User: I have a minibinder of 66 residues and its target, KstR, a transcriptional repressor of the helix-turn-helix type from Clostridiaceae.
Target sequence: MPKVINDIEKNIFNVAMELFGNLGYDNVEMKMIANKAGIAVGTLYNYYPNKMQLYLSVLENSWDDTLKKIDENSKLHISPELKIRKYLEILYKDIEDRKGLGSELAKEKNIYINKETKSMSFRDALVLKFIEQINLIGEGTSCDISEENKIKLIEIFIISIPFMIKSYPQKREDNIDFLAEVIYKFIK
Starting binder sequence: QFSSDSEDIKKLFRLALKVIEARRDGGDEELARKYEDEFEKVLSKMPDGDFASYFYFLYFFLKEQQ

Backbone model:
């Protein structure tokens, strides 16, 4: 079921994402967000009772946006190889744009984000989109990779992207090309 | 903290590709085993954890492709 977000809430998300991404969790205050969003602080608290709840909502909304972009690209009339590359581009860019959003909080406060179930649901949906195209790529080949092993391969790729970004931030296209090539070679 | 691990991650993916190419294209099992041994060597330097466990899965997956 799609979520309906009003214009005020969407503006809050955009401002919060910008401030959290640029300044880090600890350096952002609710009144800074309210000021930049052009609303009273009391209005902001009506939507989100505290900074942590707003931060978690921003993370969840960002994951939903990523899946929406991938779903839109799954409808393009292009080869499954090209779809895989576009999915990787979208995922890579969204992870890159977050600039460690989430990891700083976990590292600094040792606060456990109670989003494990939501994060697993996002990962499962993302993996499913990849598997659909991987199966199409493999239809004309001698590929004998089980569905379970295809899932595990994609999970490894998803987990590795943050490390590639951190270590090789200036090699975006090369990193994306590499991941796409590995997928192509595993299936074909 | 994990910058060397990230270089190792990219190396692991490249070695996995070389194993697949050696087996699928030419059936060169000796070359494939060479790349597998190097893969294991790189993997053994990674700290334990959820991330490392996924790469141990990739390593065993490569061995089963024979």
């Amino acid at each position: 079921m799609p979520k309906v977000i009003n214009d005020i809430e969407k503006n809050i998300f955009n401002v919060a994402m910008e401030l959290f991404g640029n300044l880090g969790y600890d350096n952002v205050e609710m009144k800074m967000i309210a000021n930049k969003a052009g609303i009273a602080v009391g209005t902001l608290y009506n939507y989100y009772p505290n900074k942590m709840q707003l931060y978690l909502s921003v993370l969840e909304n960002s994951w939903d946006d990523t899946l929406k972009k991938i779903d839109e690209n799954s409808k393009l009339h292009i080869s499954p190889e090209l779809k895989i590359r576009k999915y990787l581009e979208i995922l890579y860019k969204d992870i890159e744009d977050r600039k460690g959003l989430g990891s700083e909080l976990a590292k600094e406060k040792n606060i456990y984000i109670n989003k494990e179930t939501k994060s697993m649901s996002f990962r499962d949906a993302l993996v499913l989109k990849f598997i659909e195209q991987i199966n199409l790529i493999g239809e004309g080949t001698s590929c004998d990779i089980s569905e379970e092993n295809k899932i595990k391969l994609i999970e490894i790729f998803i987990i590795s992207i943050p490390f590639m970004i951190k270590s090789y931030p200036q090699k975006r296209e090369d990193n994306i090309d590499f991941l796409a090539e590995v997928i192509y070679k595993f299936i074909k | 903290q994990f910058s060397s691990d990230s270089e190792d991650i990219k190396k692991l993916f490249r070695l996995a590709l070389k194993v697949i190419e050696a087996r699928r294209d030419g059936g060169d099992e000796e070359l494939a085993r060479k790349y597998e041994d190097e893969f294991e060597k790189v993997l053994s330097k990674m700290p334990d954890g959820d991330f490392a466990s996924y790469f141990y899965f990739l390593y065993f997956f490569l061995k089963e492709q024979q």
How does this starting design sit on the target?

Model: It lays two helices against the target. Helix 1 puts Phe13 among target residues Ile156, Phe157, Ser160, Phe178 and Val182, while Lys10 reaches target Tyr168, Phe178 and Asn175. Further along, Ala16 and Ile20 rest on target Phe186, Glu21 forms a salt bridge with target Lys185, and Arg24 hydrogen-bonds to the backbone of target Lys185 and Phe186. Helix 3 adds a largely aromatic row, Phe51, Tyr54, Phe55, Phe57 and Phe61, plus Leu58, along target residues from Ile145 to Phe163. Both the structures and the effects on binding described here are computed, taken from how a structure prediction model scores the interface; none is measured.

User: Start with helix 3 of the binder, where Asp50 has no steady contact with the target. What happens to binding when the binder carries p.Asp50Glu?

Model: Binding probably improves, so Glu50 joins the parent sequence. The new side chain has no steady target contact either, and the charge is unchanged, so the contacts don't explain the predicted gain.

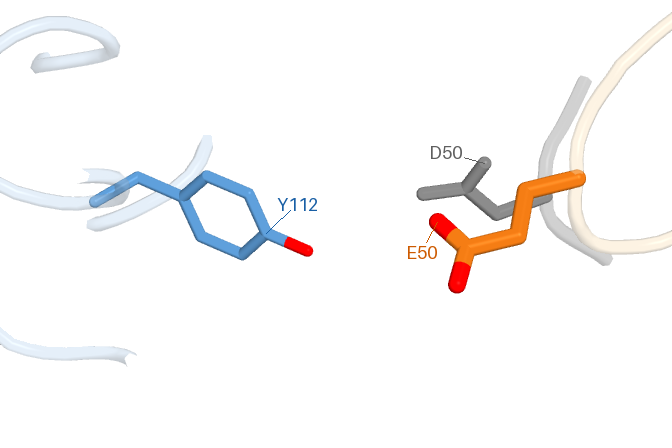
The p.Asp50Glu substitution near target Tyr112, with the old side chain in gray, the new one in orange and the target in blue. The close-ups each come from a single predicted structure, whose polar contacts are dashed; the text counts only contacts that most of the models share.

User: Next, binder Phe57, which lies against target Asn149, Lys152, Leu153 and Ile156. Would the p.Phe57Trp variant hurt the binder's grip on the target?

Model: No, the prediction is that it improves it, and Trp57 is carried forward. Tryptophan covers the same four target residues. A likely reason is its larger aromatic surface, which can bury more against them.

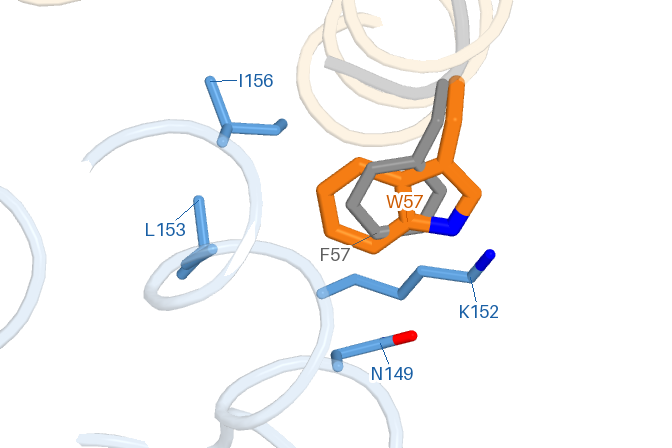
The p.Phe57Trp substitution beside target Asn149, Lys152, Leu153 and Ile156.

User: On helix 1, binder Lys10 packs against target Met164, Tyr168 and Phe178 and hydrogen-bonds to target Asn175. True or false: relative to the parent sequence, p.Lys10Tyr would favor binding.

Model: False; predicted binding is about unchanged, and the parent sequence keeps Lys10. Tyr10 holds on to target Met164, Tyr168 and the hydrogen bond to Asn175, but loses Phe178. Small gains and losses elsewhere accompany the swap. Perhaps the aromatic ring simply replaces what lysine's long chain was already doing.

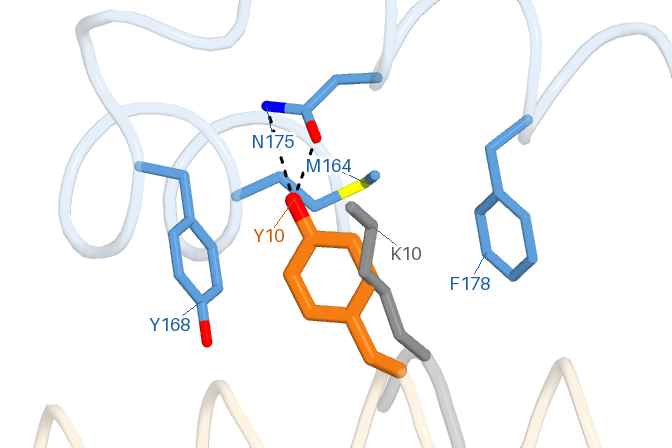
The p.Lys10Tyr substitution with target Met164, Tyr168, Asn175 and Phe178.

User: Now a trial with three substitutions: p.Asp5Glu, p.Arg14Lys and p.Phe51Tyr. In the parent sequence, Asp5 only grazes target Phe163, Arg14 lies on target Phe178, and Phe51 packs against target Ile159 and Phe163. Do they improve, impair or maintain binding?

Model: They likely impair it, and by a large margin, so the parent sequence stands. The binder shifts in the model, and none of the three new residues keeps a steady target contact. Binder Phe13 also loses target Ser160. One possible factor is tyrosine's hydroxyl, which brings polarity to a greasy spot, but the trial can't separate the three changes.

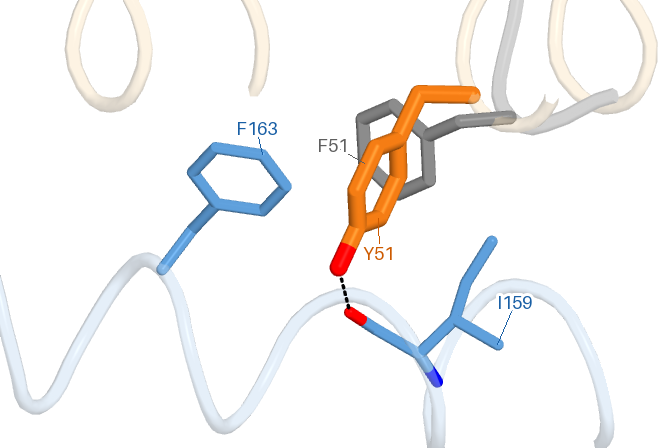
The p.Phe51Tyr substitution near target Ile159 and Phe163.

User: What about binder Leu58, which sits on target Phe186? What happens to binding with p.Leu58Ile?

Model: Binding probably deteriorates badly, and Leu58 stays. The model no longer settles on a trustworthy placement for the binder, so there are no new contacts to interpret. The two side chains match in size and greasiness, which leaves their different branching as the likeliest cause.

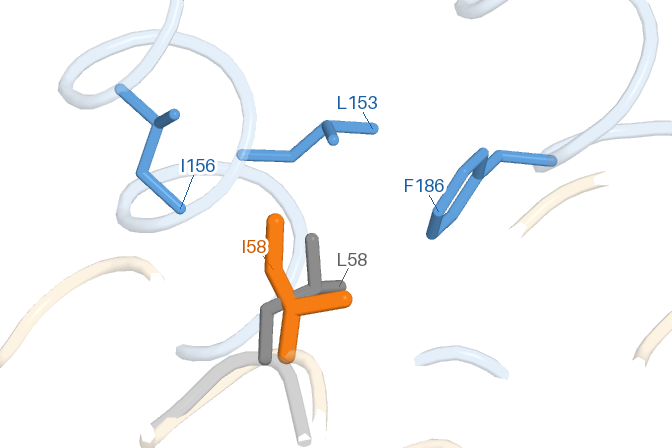
The p.Leu58Ile substitution near target Leu153, Ile156 and Phe186.

User: Another trio: p.Glu7Asp, p.Arg14Lys and p.Phe51Tyr. Glu7 makes only marginal contact with target Tyr168; Arg14 and Phe51 sit as before, on target Phe178 and on target Ile159 and Phe163. Would this variant hurt the binder's grip?

Model: Yes, it is predicted to weaken binding severely, and the parent sequence is kept. This time all three new residues hold the contacts of the old ones. The one loss is elsewhere: binder Arg24 gives up its hydrogen bond to the backbone of target Phe186. That may contribute, but the contacts don't fully explain so large a drop, nor say which substitution is to blame.

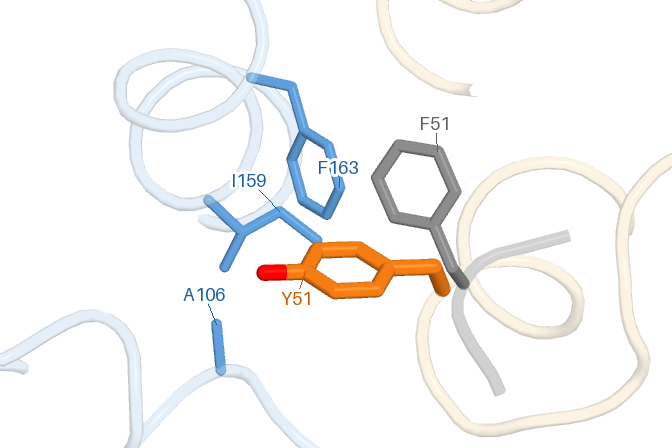
The p.Phe51Tyr substitution with target Ala106, Ile159 and Phe163.

User: Then test Arg24 itself. Its side chain hydrogen-bonds to the backbone of target Lys185 and Phe186 and packs against target Lys188. True or false: p.Arg24Tyr would favor binding relative to the parent sequence.

Model: False; it is expected to disfavor binding strongly, so Arg24 remains. Tyr24 finds no steady contact with the target. Tyrosine lacks arginine's positive charge and its long, flexible chain, which probably leaves the end of the target's helix unheld.

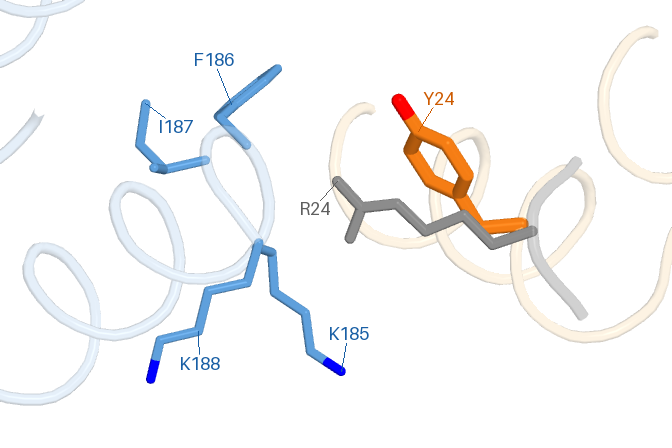
The p.Arg24Tyr substitution near target Lys185, Phe186, Ile187 and Lys188.

User: Consider p.Arg14Tyr, p.Leu58Tyr and p.Phe61His together. Arg14 packs on target Phe178, Leu58 on target Phe186, and Phe61 on target Ile145, Asn149 and Phe186. What is your estimate: improved, impaired or maintained?

Model: Likely impaired, and heavily; the parent sequence is unchanged. The model finds no dependable placement, so the new side chains can't be read. Both helix 3 changes put polar groups where greasy ones sat, a plausible problem, though no single substitution can be blamed.

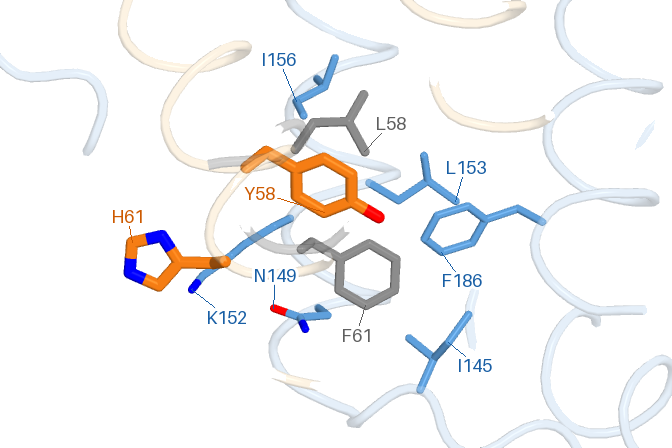
The p.Leu58Tyr and p.Phe61His substitutions around target Ile145, Asn149, Lys152, Leu153, Ile156 and Phe186.

User: Binder Phe55 packs on target Ile156. What happens to binding when it becomes glutamate, p.Phe55Glu?

Model: Binding probably collapses, and Phe55 is retained. Again the predicted complex has no reliable arrangement. The likely reason is that a negative charge is costly to bury against a greasy isoleucine.

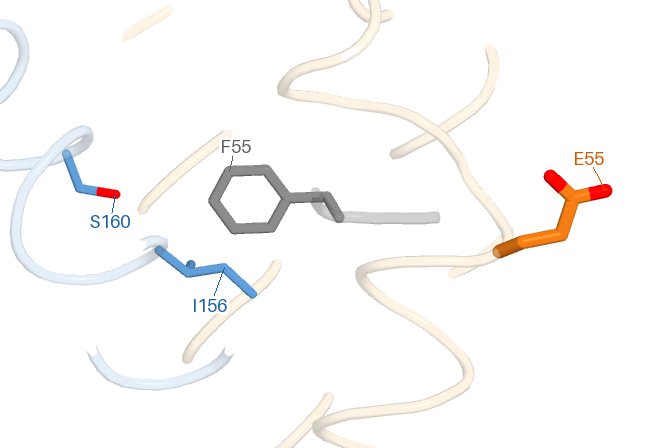
The p.Phe55Glu variant laid onto the earlier design's pose, with target Ile156 and Ser160.

User: Arg14 has so far changed only in company. Would p.Arg14Gly alone, which removes the side chain lying on target Phe178, hurt the grip?

Model: Yes, it is predicted to weaken binding greatly, so the arginine stays. Gly14 hardly reaches target Phe178. With no side chain, it probably can't cover that ring.

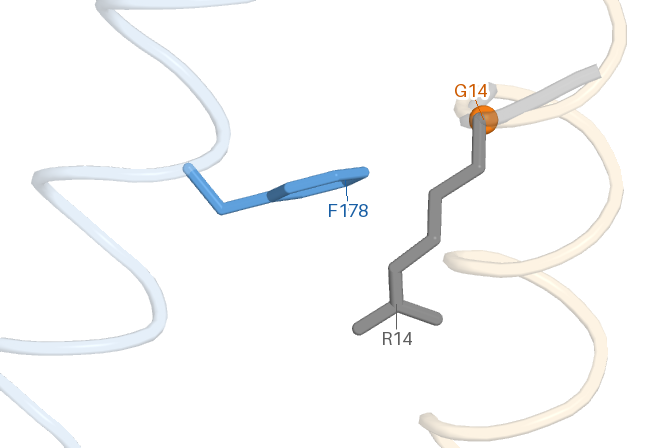
The p.Arg14Gly substitution beside target Phe178.

User: Binder Phe13 touches target Ile156, Phe157, Ser160, Phe178 and Val182. True or false: p.Phe13Met would favor binding over the parent sequence.

Model: False; the model has it disfavoring binding by a wide margin, and Phe13 is kept. Met13 still meets target Phe157 and Phe178 and picks up Leu179, but loses Ile156, Ser160 and Val182. Methionine is greasy but not aromatic, so it likely fills the pocket less well.

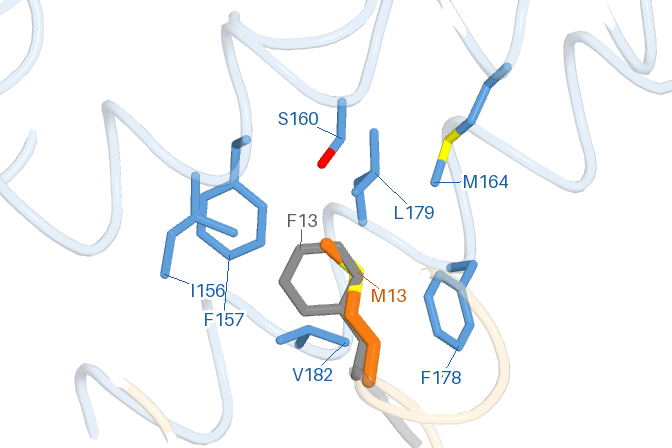
The p.Phe13Met substitution among target Ile156, Phe157, Ser160, Met164, Phe178, Leu179 and Val182.

User: Try p.Phe13Leu with two larger neighbors, p.Ala16Phe and p.Ile20Trp. Ala16 and Ile20 both pack on target Phe186, and Phe13 sits in the pocket just described. Is binding improved, impaired or maintained?

Model: Likely impaired, and the parent sequence stays. Leu13 keeps only target Phe157 and Phe178. Phe16 gains target Leu153 and Val182 while keeping Phe186, and Trp20 adds target Ile145 and a hydrogen bond to the backbone of Lys185. Yet binder Arg24 loses its hydrogen bond to Phe186, and binder Leu58 loses its packing there. The added bulk may crowd them out, but the three effects can't be separated.

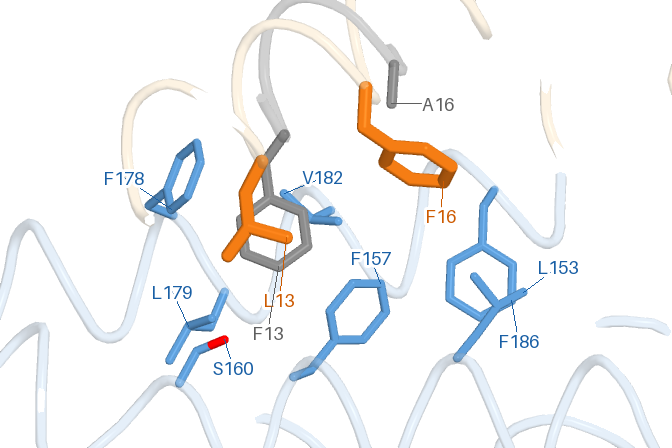
The p.Phe13Leu and p.Ala16Phe substitutions near target Leu153, Phe157, Ser160, Phe178, Leu179, Val182 and Phe186.

User: Binder Tyr54 lies on target Ile156 and Ile159. What happens to binding with p.Tyr54Ile?

Model: Binding probably deteriorates, so Tyr54 remains. Ile54 touches the same two target residues, so the contacts alone don't explain the loss. One possibility is that this position needs a polar end, which isoleucine lacks.

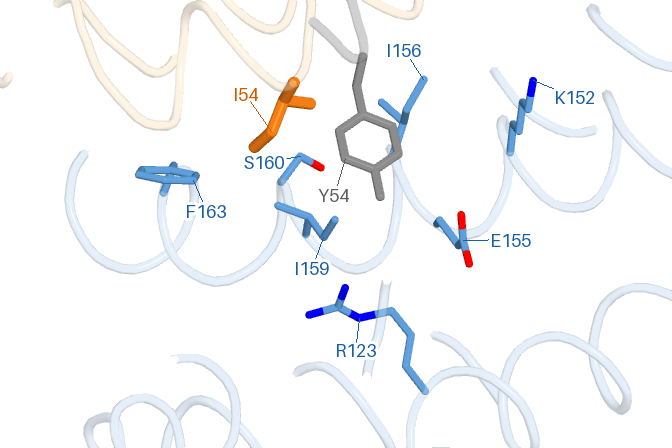
The p.Tyr54Ile substitution near target Arg123, Lys152, Glu155, Ile156, Ile159, Ser160 and Phe163.

User: Would p.Arg14Ile, p.Trp57Gln and p.Leu58Trp, made together, hurt the grip? Arg14 covers target Phe178, Trp57 spans target Asn149, Lys152, Leu153 and Ile156, and Leu58 packs on target Phe186.

Model: Yes, predicted binding falls sharply, and the parent sequence holds. No credible placement emerges, so new contacts can't be described. Replacing Trp57 with polar glutamine probably gives up greasy surface, but the other two changes may matter as much.

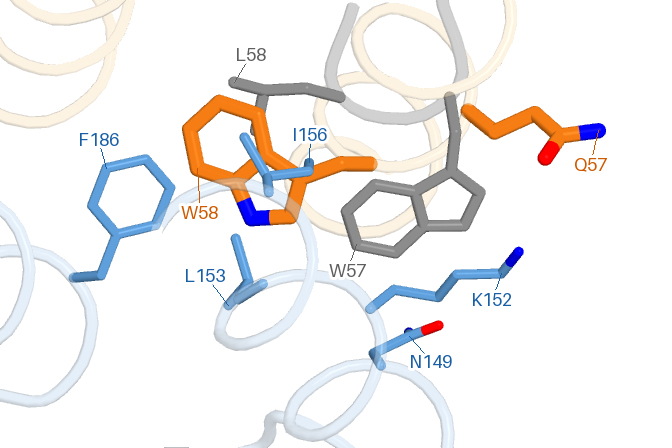
The p.Trp57Gln and p.Leu58Trp variant laid onto the earlier design's pose, with target Asn149, Lys152, Leu153, Ile156 and Phe186.

User: Take p.Lys10Tyr again, now with p.Leu17Val and p.Tyr54Lys. Lys10 contacts target Met164, Tyr168, Asn175 and Phe178; Leu17 packs on target Val182, Lys185 and Phe186; Tyr54 on target Ile156 and Ile159. True or false: the trio would favor binding relative to the parent sequence.

Model: True, according to the prediction, and all three enter the parent sequence. Tyr10 now keeps every contact lysine had, including the hydrogen bond to target Asn175. Val17 drops only target Phe186, and Lys54 still packs on both isoleucines. Since p.Lys10Tyr alone is about neutral, the gain seems to need one or both partners. Lysine's long chain can cover greasy residues while its charged end stays in water, which may suit position 54.

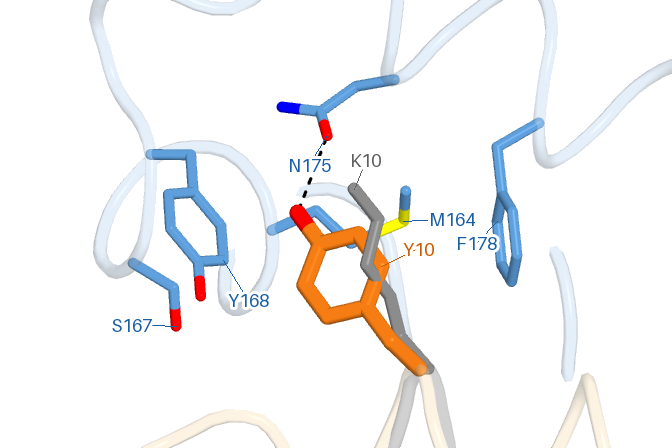
The p.Lys10Tyr substitution with target Met164, Ser167, Tyr168, Asn175 and Phe178.

User: Back to binder Phe13, still in its pocket of target Ile156, Phe157, Ser160, Phe178 and Val182. Does p.Phe13Gln improve, impair or maintain binding?

Model: It likely impairs binding severely, so Phe13 stays. Gln13 hydrogen-bonds to target Ser160 and keeps Phe178, but loses the other three. Binder Asp25 gains a salt bridge with target Lys185, while Tyr10 and Arg24 lose hydrogen bonds to target Asn175 and the backbone of Phe186. A polar side chain is probably a poor match for so greasy a pocket.

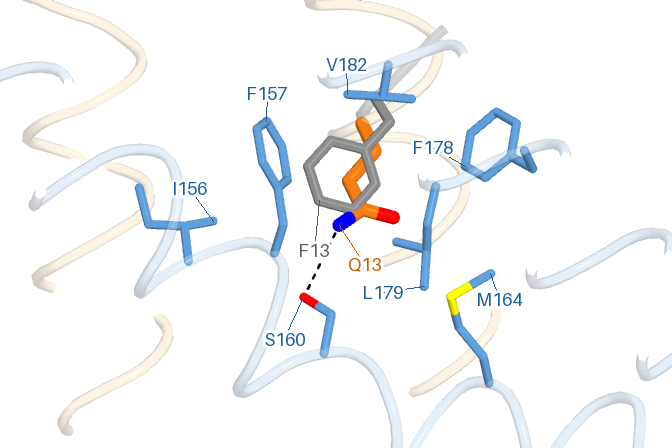
The p.Phe13Gln substitution among target Ile156, Phe157, Ser160, Met164, Phe178, Leu179 and Val182.

User: And binder Arg24, whose side chain now hydrogen-bonds to the backbone of target Phe186? What happens to binding with p.Arg24Leu?

Model: Binding probably deteriorates by a large margin, and Arg24 is kept. Leu24 has no steady target contact. Its side chain can't form hydrogen bonds, so the link to Phe186 can't be replaced.

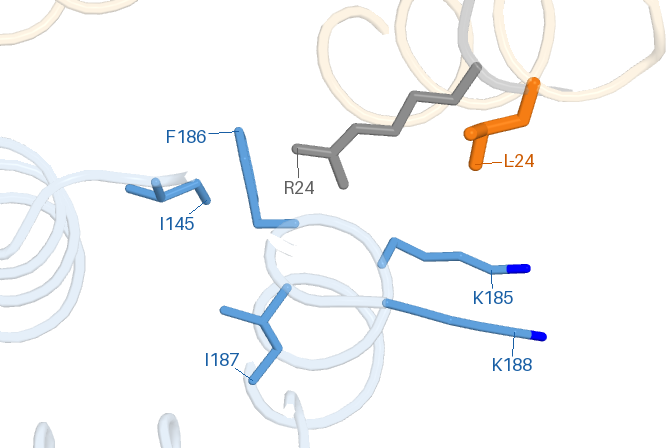
The p.Arg24Leu substitution near target Ile145, Lys185, Phe186, Ile187 and Lys188.

User: Where does that leave the design, and what does this target want from a binder?

Model: The best design is the parent sequence as it now stands, with p.Lys10Tyr, p.Leu17Val, p.Asp50Glu, p.Tyr54Lys and p.Phe57Trp. It is predicted to bind far better than the starting design, though whether it really binds is unknown.
Final binder sequence: QFSSDSEDIYKLFRLAVKVIEARRDGGDEELARKYEDEFEKVLSKMPDGEFASKFYWLYFFLKEQQ

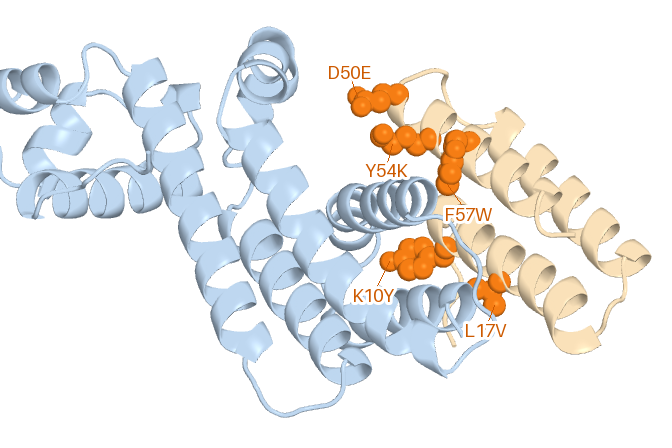
The whole final complex, with the target in pale blue, the binder in pale orange and the side chains that differ from the start as orange spheres.

As for the target, the predictions favor a greasy, largely aromatic core with a few polar anchors at its edges. On helix 1, position 13 wants phenylalanine: methionine and glutamine each cost a great deal, and leucine appears only in a losing group. Position 14 needs a side chain over target Phe178; glycine fails alone, and lysine, tyrosine and isoleucine fail only in company, so their own effects are unknown. Position 24 wants arginine, since neither tyrosine nor leucine holds the end of the target's helix. Position 10 accepts lysine or tyrosine.

On helix 3, position 57 favors tryptophan over phenylalanine, position 55 should stay greasy and uncharged, and position 58 wants leucine, with even isoleucine predicted to be very harmful. Position 54 does better with tyrosine than isoleucine, and lysine works there in a winning group. Phenylalanine at 51 and 61 looks worth keeping, although its replacements are tested only in groups.

What to avoid, then, is charge or polarity in the greasy core, and extra bulk near target Phe186 that may dislodge Arg24 and Leu58. Matching contacts are no guarantee either: Ile54 keeps those of Tyr54 and is still predicted to bind worse.